# Tuning an antibody against a GCN5-related N-acetyltransferase

The target is a GCN5-related N-acetyltransferase from Eubacteriales: MGTITYGRTLTVADYNRLRRAVGWDKIRKRQAQAGLAHSALVVAARDAEQTVGMARLVTDYGYVAYIADVVVSPEYQGRGIAKAMLGMILQHIKDQLEDGEQVMVFLLAAKGREAFYRPFGFLDRPNDTYGAGMSMWLKK

The starting binder is an antibody Fv: VH: QVQLQESGAGLVKPSETLSLTCGVAGGSGGLYLISWIRQPPGKGLEWIGEIFNSGGRLYNPSLKSRVTISVDTSKSQFSLKLSSVTAADTAVYYCARSDLKEVRKYYFHYWGQGTLVTVSS VL: DIQMTQSPSILSASVGDRVTITCRASQSIGSYLAWYQQKPGKAPTLVIYDASTLHSGVPSRFSGTESGTEFTLTISSLQPDDFATYYCQQYVSFTLTFGQGTKLEIK

Predicted complex (target, then binder):
């Protein structure tokens, strides 16, 4: 396996292929296109021509930032790729700040992956200070 | 039609700060990206950095310590500041726009006319 | 950073000639490559994006192809308006990079 490179271009085809590779549903083409186009940052990991990992940042550049779609292809896991992509996203967020500013960064960890995120400084919820995170799937 | 217009001082003294403004007129609302790109006389093109009209920024690592790109969203006006300039920073400076419609592809449909900035005593 | 190397640096040709300009990437960039035309004293203008797609308004005598990390801009029958400098640009990495340029001159 060759050197992993990182960039900011990700196709809908690769986005959905990577989601399916870790057992997640595909996203409809229109919604995937919109999500990728409107992400503040998209990080893609490549082994030569093959996209093997992704992560994306959703923020309005105010005080909150959401990290979504953190995926590494199963055969590439355990090689530090997700750590690198998260580091790039966190550095990008930090680079947007002026002295004294702060941003609440949050994500929804896949079940069983919580321990991966704690070394970056993420706190589980609920905790002594904050209640649970909450989510829903809204259908039309 | 999208129109881009660079403005600012054409002569800057060494060690001072180069400061340029790009006005953006026309085009549809929505997310777009303004990049600053420079071209030293007789040489090729160098990407300096970018800013979304929503405020997010990314800089060329080779210039990151000296570059600030900003936006006044109420005026659709973008600024470049490059600190501690030397003769090596003499170039034509362009602003250029990427539309981010369906898939994010970072090529430039629209360019300003460019403005020469000379760094000289 | 991805280096983009163009060849030749200067190309002399006559009106009516078929000309080919090459751009080589230092690593895989997929099809994420654009070509620009720049005339003296003017800003660059977009010719091709996605390696082979003509930008709106570009004459059909322009075409682009790719093979691995090598990209080619072809003008099938050179016209007087085509004498300019041509740049390629990759847009896959975080740092956007251009080729050093190919100057197309009248013979």
């Amino acid at each position: 396996m060759g050197t992993i490179t990182y960039g900011r271009t990700l196709t809908v085809a690769d986005y959905n292929r990577l989601r399916r590779a870790v057992g997640w549903d595909k996203i409809r083409k229109r919604q995937a296109q919109a999500g990728l186009a409107h992400s503040a940052l998209v990080v893609a990991a490549r082994d030569a021509e093959q996209t093997v990992g992704m992560a994306r940042l959703v923020t309005d550049y105010g005080y909150v930032a959401y990290i979504a779609d953190v995926v590494v292809s199963p055969e590439y896991q355990g090689r530090g790729i997700a750590k690198a992509m998260l580091g790039m996203i966190l550095q990008h967020i930090k680079d947007q700040l002026e002295d004294g500013e702060q941003v609440m960064v949050f994500l929804l960890a896949a079940k069983g992956r919580e321990a991966f995120y704690r070394p970056f400084g993420f706190l589980d919820r609920p905790n002594d200070t904050y209640g649970a995170g909450m989510s829903m799937w809204l259908k039309k | 039609q999208v129109q881009l217009q660079e403005s600012g001082a054409g002569l800057v003294k060494p060690s001072e700060t180069l400061s340029l403004t790009c006005g953006v007129a026309g085009g549809s609302g929505g997310l777009y990206l303004i990049s600053w790109i420079r071209q030293p006389p007789g040489k090729g093109l160098e990407w300096i950095g970018e800013i979304f009209n929503s405020g997010g920024r990314l800089y060329n690592p080779s210039l990151k310590s000296r570059v600030t790109i900003s936006v006044d969203t109420s005026k659709s006006q973008f600024s470049l500041k490059l600190s501690s300039v030397t003769a090596a920073d003499t170039a034509v400076y362009y602003c250029a726009r990427s539309d981010l419609k369906e898939v994010r592809k970072y090529y430039f449909h629209y360019w300003g006319q460019g403005t020469l900035v000379t760094v000289s005593s | 950073d991805i280096q983009m190397t163009q060849s030749p640096s200067i190309l002399s040709a006559s009106v009516g000639d078929r000309v080919t300009i090459t751009c080589r990437a230092s690593q895989s960039i997929g099809s994420y490559l654009a070509w620009y035309q720049q005339k003296p004293g003017k800003a660059p203008t977009l010719v091709i994006y996605d390696a082979s797609t003509l930008h709106s308004g570009v004459p059909s005598r322009f075409s682009g192809t790719e093979s691995g990390t090598e990209f080619t801009l072809t003008i099938s029958s050179l016209q007087p308006d085509d004498f300019a400098t041509y740049y390629c640009q990759q847009y896959v990495s975080f740092t956007l990079t251009f080729g050093q340029g190919t100057k197309l001159e009248i013979k």

The site takes in the target's strand and loop from T5 to T11, the stretch from Q33 to E49, and patches around Y61 and Q96. Antibody residues are marked HC (heavy chain) or LC (light chain); unmarked residues are the target's. Numbering runs sequentially along each chain.

All structures and binding outcomes here are computed, with nothing measured in a lab. Each round mutates the parent, the best design so far.

## Round 1

HC S54 grazes D60 and Y61, HC R57 hydrogen-bonds with Q96, and LC S28 touches A48 and bonds to E49. Does HC S54R/R57L with LC S28L improve binding, or is it a liability?

It's a predicted liability. HC R54 finds no steady partner, HC L57 keeps only its backbone bond, and LC L28 merely rests against A48 and E49. Leucine side chains cannot hydrogen-bond, which may explain the loss.

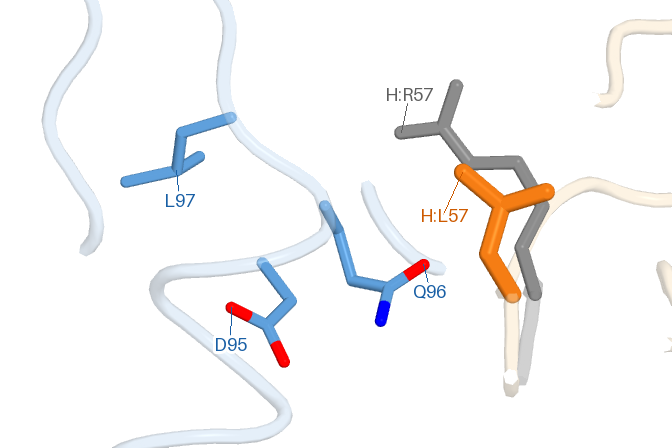
HC R57L near D95, Q96 and L97, with the old side chain gray, the new one orange and target residues blue. Throughout, dashed lines are the polar contacts of just the one model drawn; the text counts only contacts that most of the models share.

## Round 2

HC R57 bonds with Q96, HC V103 leans on Q33, and LC Q27 brushes T5. Would HC R57S/V103I with LC Q27E be a step backward?

Yes, predicted binding worsens. HC I103 meets V12 instead, and LC E27 still only brushes T5. HC S57 lacks arginine's bond to the Q96 backbone, a possible cost shared with round 1.

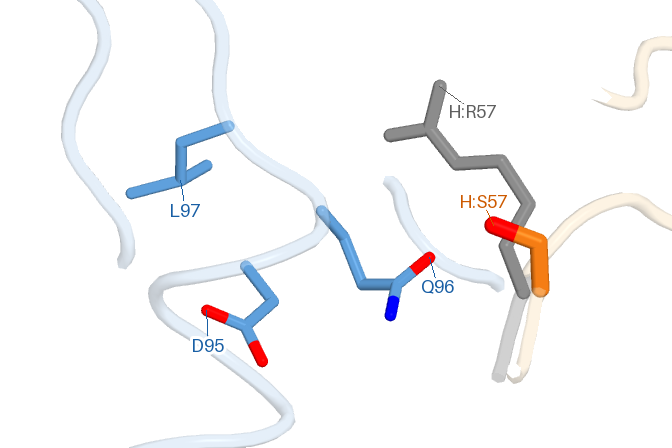
HC R57S beside D95, Q96 and L97.

## Round 3

HC G56 skims Y61 and Q96, HC Y106 lies against R8, and the LC S93 backbone bonds to R8. True or false: would HC G56T/Y106E with LC S93Q favor binding?

False; predicted binding is far worse. No reliable bound structure emerges, so contacts cannot say why. Losing a ring beside R8 or a flexible glycine could contribute.

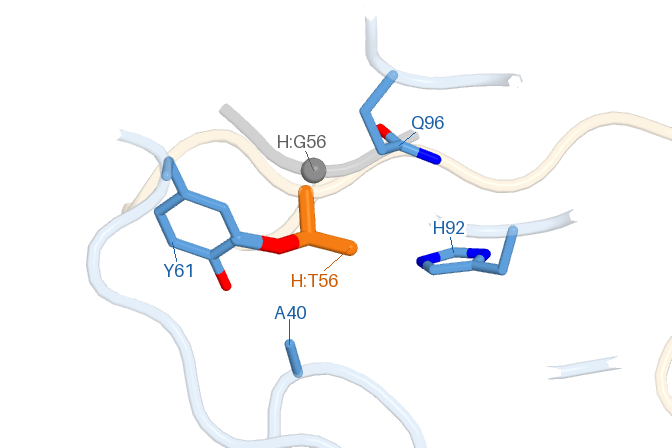
HC G56T with A40, Y61, H92 and Q96.

## Round 4

HC Y106 sits against R8, while HC S54 lightly touches D60 and Y61, and LC Q27 brushes T5. Is HC S54G/Y106F with LC Q27I a gain, a loss or neutral?

A predicted gain, and the new parent. HC G54 has no steady contact, HC F106 stays against R8, and LC I27 settles onto T5. Isoleucine plausibly suits threonine's methyl group, while packing against R8 apparently needs no hydroxyl.

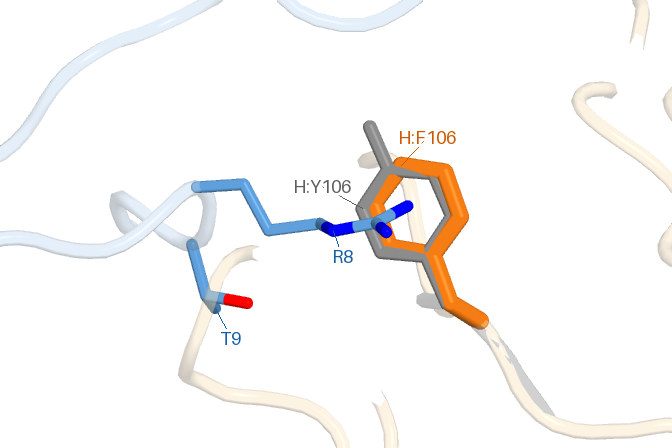
HC Y106F beside R8 and T9.

## Round 5

HC F52 grazes Y61, HC E102 grazes A37, and HC K101 has no steady partner. Is binding lost with HC F52S/K101P/E102R?

No, it's predicted to be preserved, and the parent stays. Of the new residues, only HC P101 reaches the target, brushing A37. HC R104 loses its bonds to the A37 and S39 backbones, with no evident net cost.

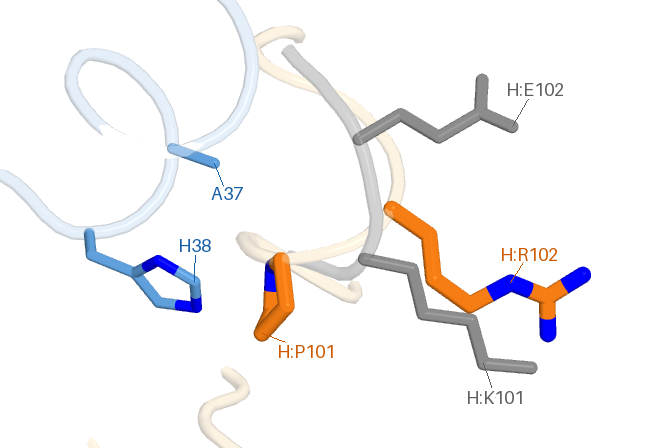
HC K101P/E102R near A37 and H38.

## Round 6

LC G30 skims R46 and E49, the LC Y91 backbone bonds to T9, and LC L96 touches R8. Would LC G30R/Y91E/L96F be preferred over the parent?

No, the parent is predicted to bind better. LC R30 gains a salt bridge with D14 and a bond to T51, and LC F96 still touches R8, but LC E91 loses the T9 bond. That loss may outweigh the additions.

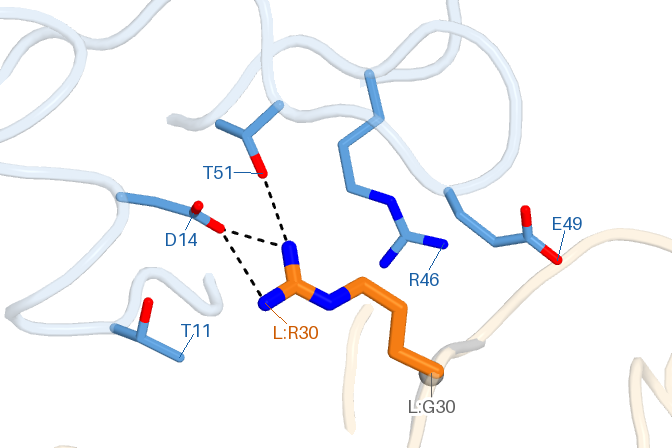
LC G30R among T11, D14, R46, E49 and T51.

## Round 7

HC G54 has no steady contact; HC F52 grazes Y61, HC E102 grazes A37, and LC G30 skims R46 and E49. Does HC F52S/G54S/E102R with LC G30S help binding or hurt it?

It improves predicted binding and becomes the parent. LC S30 hydrogen-bonds to R46, although LC S28 releases its E49 bond. The new HC residues make faint contacts at most, so the small LC hydroxyl is a plausible, unproven contributor.

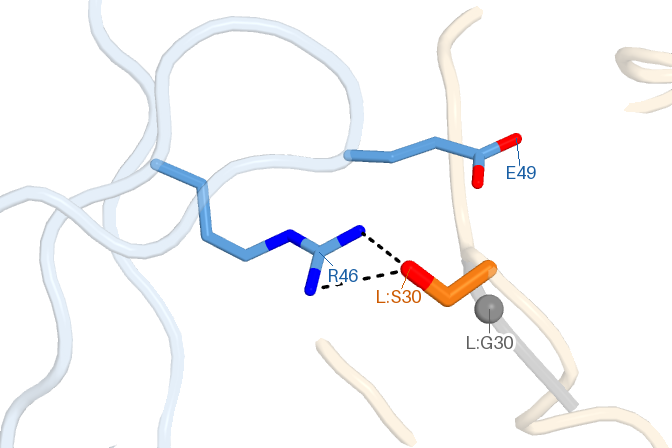
LC G30S beside R46 and E49.

## Round 8

HC L58 brushes R8 and H92, and LC S30 bonds to R46. HC R104 lies along L36, A37 and V42, bonding to the A37 and S39 backbones. Would HC L58F/R104Q with LC S30R be a step backward?

Yes, modelled binding worsens. HC F58 nestles against L41 and H92, and HC Q104 keeps the bonds to the target backbone. LC R30 reaches D14 again but sits near R46, where like charges may repel.

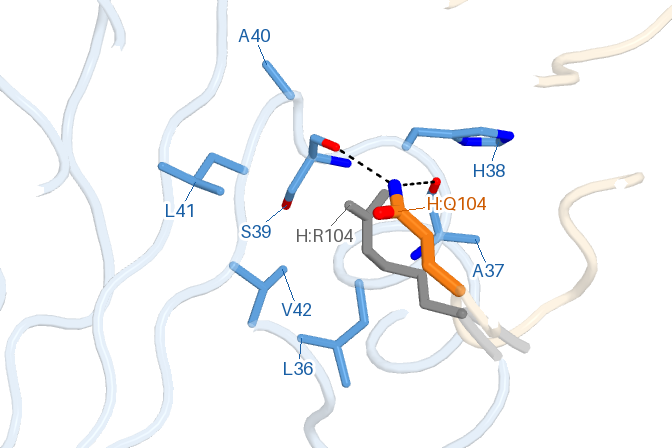
HC R104Q along the target stretch from L36 to V42.

## Round 9

HC L31 grazes A37 and H38, HC R104 holds the A37 and S39 backbones, and LC Y91 bonds to T9. Is it true that HC L31G/R104Q with LC Y91I would favor binding?

No; predicted binding is about the same, so the parent stays. HC G31 loses contact, and LC I91 keeps the T9 bond. HC Q104 drifts toward T9 and L10, but HC K105 takes over the bonds to A37 and S39, perhaps compensating.

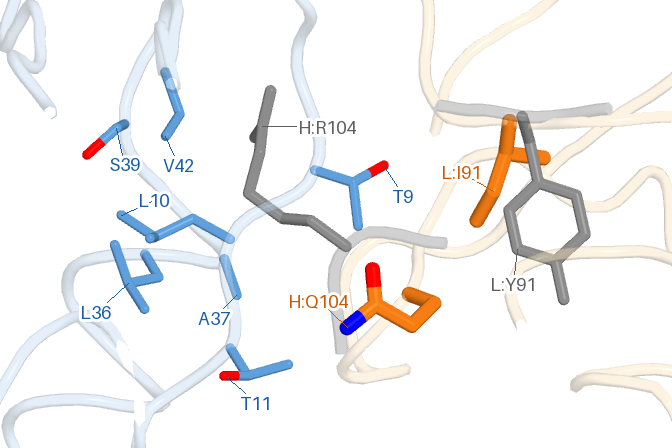
HC R104Q and LC Y91I with T9, L10, A37 and S39.

## Round 10

HC G55 skims Y61 and Q96, HC L100 brushes A37, and LC Y91 bonds to T9. Does HC G55L/L100T with LC Y91V count as gain, loss or neutral?

A predicted loss. The mutated positions keep their contacts, while HC L58 gains packing against H92 and LC V92 loses it against R46. These shifts offer no clear explanation.

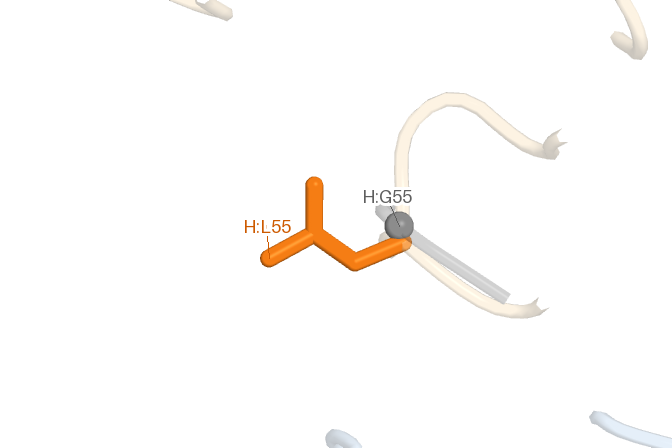
HC G55L, with no target residue near enough to draw.

## Round 11

LC I29 grazes R46, while LC Y91 and LC S93 bond through their backbones to T9 and R8, respectively. Is binding lost with LC I29E/Y91A/S93W?

Yes, predicted binding declines sharply, and the complex cannot be modelled with confidence. Round 3 also replaces LC S93 and ends this way, hinting that larger side chains disturb this loop.

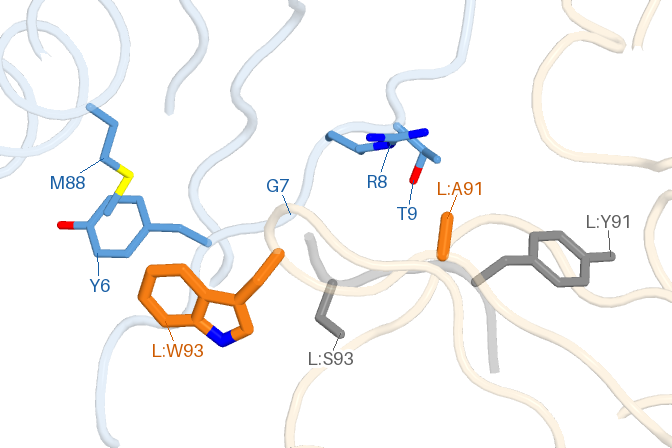
LC Y91A/S93W with Y6, G7, R8, T9 and M88.

## Round 12

HC L31 brushes A37 and H38, HC L33 brushes R8, and HC R104 bonds to the A37 and S39 backbones. Would HC L31G/L33A/R104Q be preferred over the parent?

Yes, it's predicted to bind better and is carried forward. HC Q104 bonds to the backbones of L36, A37 and S39, while HC G31 and HC A33 make no steady contact. LC S28 regains its E49 bond as LC S30 loses its R46 bond. HC R104Q brings no gain in the combinations of rounds 8 and 9, so any benefit probably depends on context, perhaps on room left by the smaller residues.

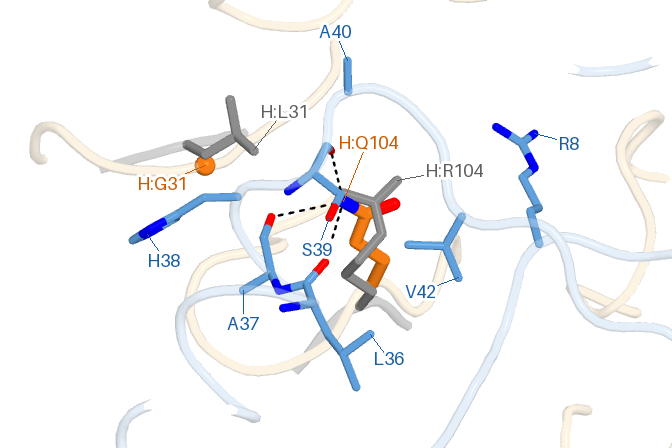
HC L31G/R104Q with L36, A37, H38 and S39.

## Round 13

HC G55 skims Y61 and Q96; HC F106, LC I27 and LC Y32 rest against R8, T5 and T9, respectively. Does HC G55T/F106Y with LC I27N/Y32W improve binding, or is it a liability?

It's a large predicted liability. LC N27 loosens from T5, LC W32 adds contact with T11, and the HC positions keep their partners. Losing two round 4 substitutions may matter, but the contacts hardly explain so large a drop.

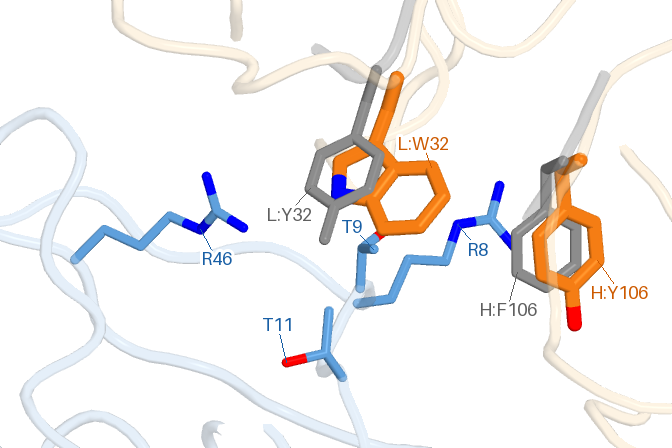
LC Y32W and HC F106Y with R8, T9, T11 and R46.

## Round 14

HC S52 grazes Y61, HC R102 grazes Q33 and A37, HC F106 touches R8, and LC S30 now bonds to E49. Would HC S52R/R102K/F106Y with LC S30G set the binder back?

Yes, computed binding worsens, although HC R52 bonds to the S39 backbone and HC K102 leans on Q33. HC Y106 still touches R8, but LC G30 loses the E49 bond. The missing serine or the restored tyrosine hydroxyl could be responsible.

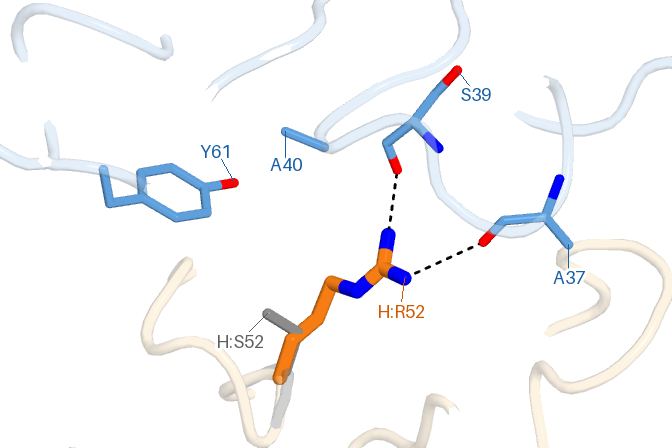
HC S52R near A37, S39, A40 and Y61.

## Round 15

HC S54 skims D60 and Y61, HC G55 skims Y61 and Q96, and HC V103 brushes L10 and A37. True or false: would HC S54Y/G55V/V103Y favor binding?

False; it's predicted to disfavor binding strongly. HC Y54 finds no partner, though HC V55 presses against Y61 and HC Y103 bonds to Q33. Every variant replacing HC G55 fares worse, suggesting that this loop needs glycine's backbone freedom.

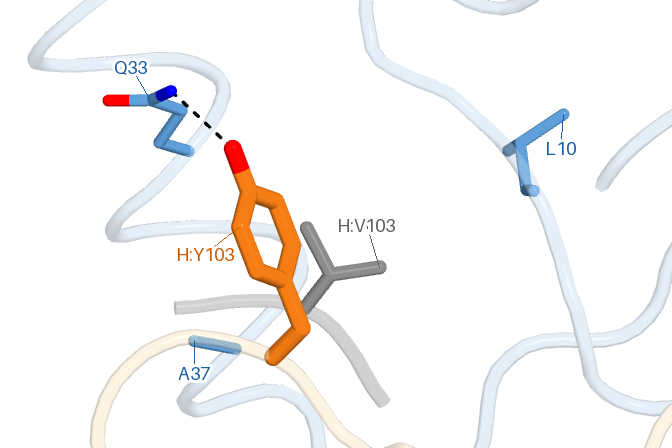
HC V103Y near L10, Q33 and A37.

## Round 16

HC K101 grazes A37 and H38, HC H109 has no steady contact, and LC Y91 bonds to T9. Is HC K101P/H109Q with LC Y91I a gain, a loss or neutral?

Neutral in the prediction, so the parent stays. Neither new HC residue engages the target, and LC I91 trades the T9 bond for packing. HC Q104 releases L36 and A37, but HC K105 bonds to A37 and LC S30 to R46, possibly balancing the losses.

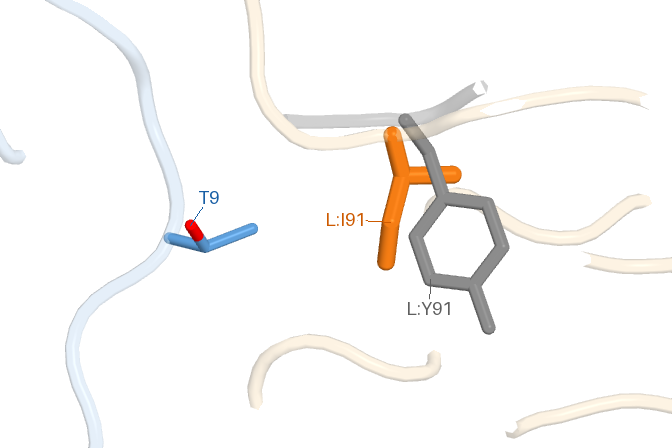
LC Y91I beside T9.

## What this target wants

The best design comes from round 12 and is predicted to bind far better than the start. It carries HC L31G/L33A/F52S/E102R/R104Q/Y106F and LC Q27I/G30S: VH: QVQLQESGAGLVKPSETLSLTCGVAGGSGGGYAISWIRQPPGKGLEWIGEISNSGGRLYNPSLKSRVTISVDTSKSQFSLKLSSVTAADTAVYYCARSDLKRVQKFYFHYWGQGTLVTVSS VL: DIQMTQSPSILSASVGDRVTITCRASISISSYLAWYQQKPGKAPTLVIYDASTLHSGVPSRFSGTESGTEFTLTISSLQPDDFATYYCQQYVSFTLTFGQGTKLEIK

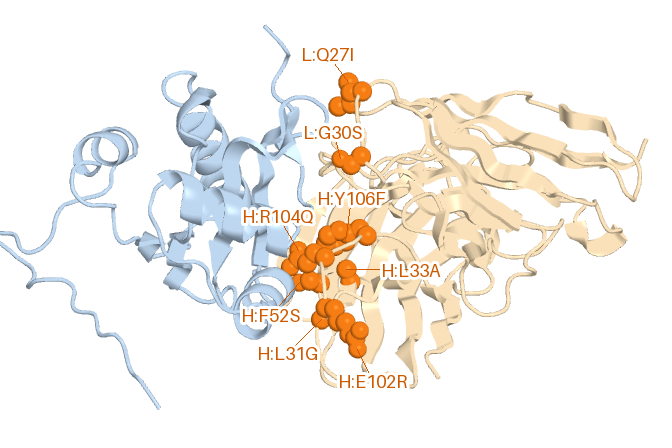
The final complex, with the target pale blue, the binder pale orange and side chains that differ from the start as orange spheres.

The predictions favor an interface built around R8. HC E50 forms a salt bridge with it, HC L58 and HC F106 pack against it, and the backbone of LC residues 91 to 94 hydrogen-bonds with R8 and T9. Aromatic rings add cover: LC Y32 on T9, and LC F94 across Y6, G7, R8, V43 and M88.

Around that core, they favor hydrophobic LC I27 against T5, small polar serines at LC 28 and 30 near E49, and a hydrogen-bond donor at HC 104 for the backbone of L36, A37 and S39. HC K64 pairs with D95, and HC R57 stays beside Q96.

The predictions argue against arginine at LC 30, tyrosine or glutamate at HC 106, bulk at LC 93, and replacing HC G55, HC G56 or HC R57. Because mutations always come in groups, each of these preferences is an inference. Extra contacts alone are a poor guide: several variants gain them and still lose predicted binding.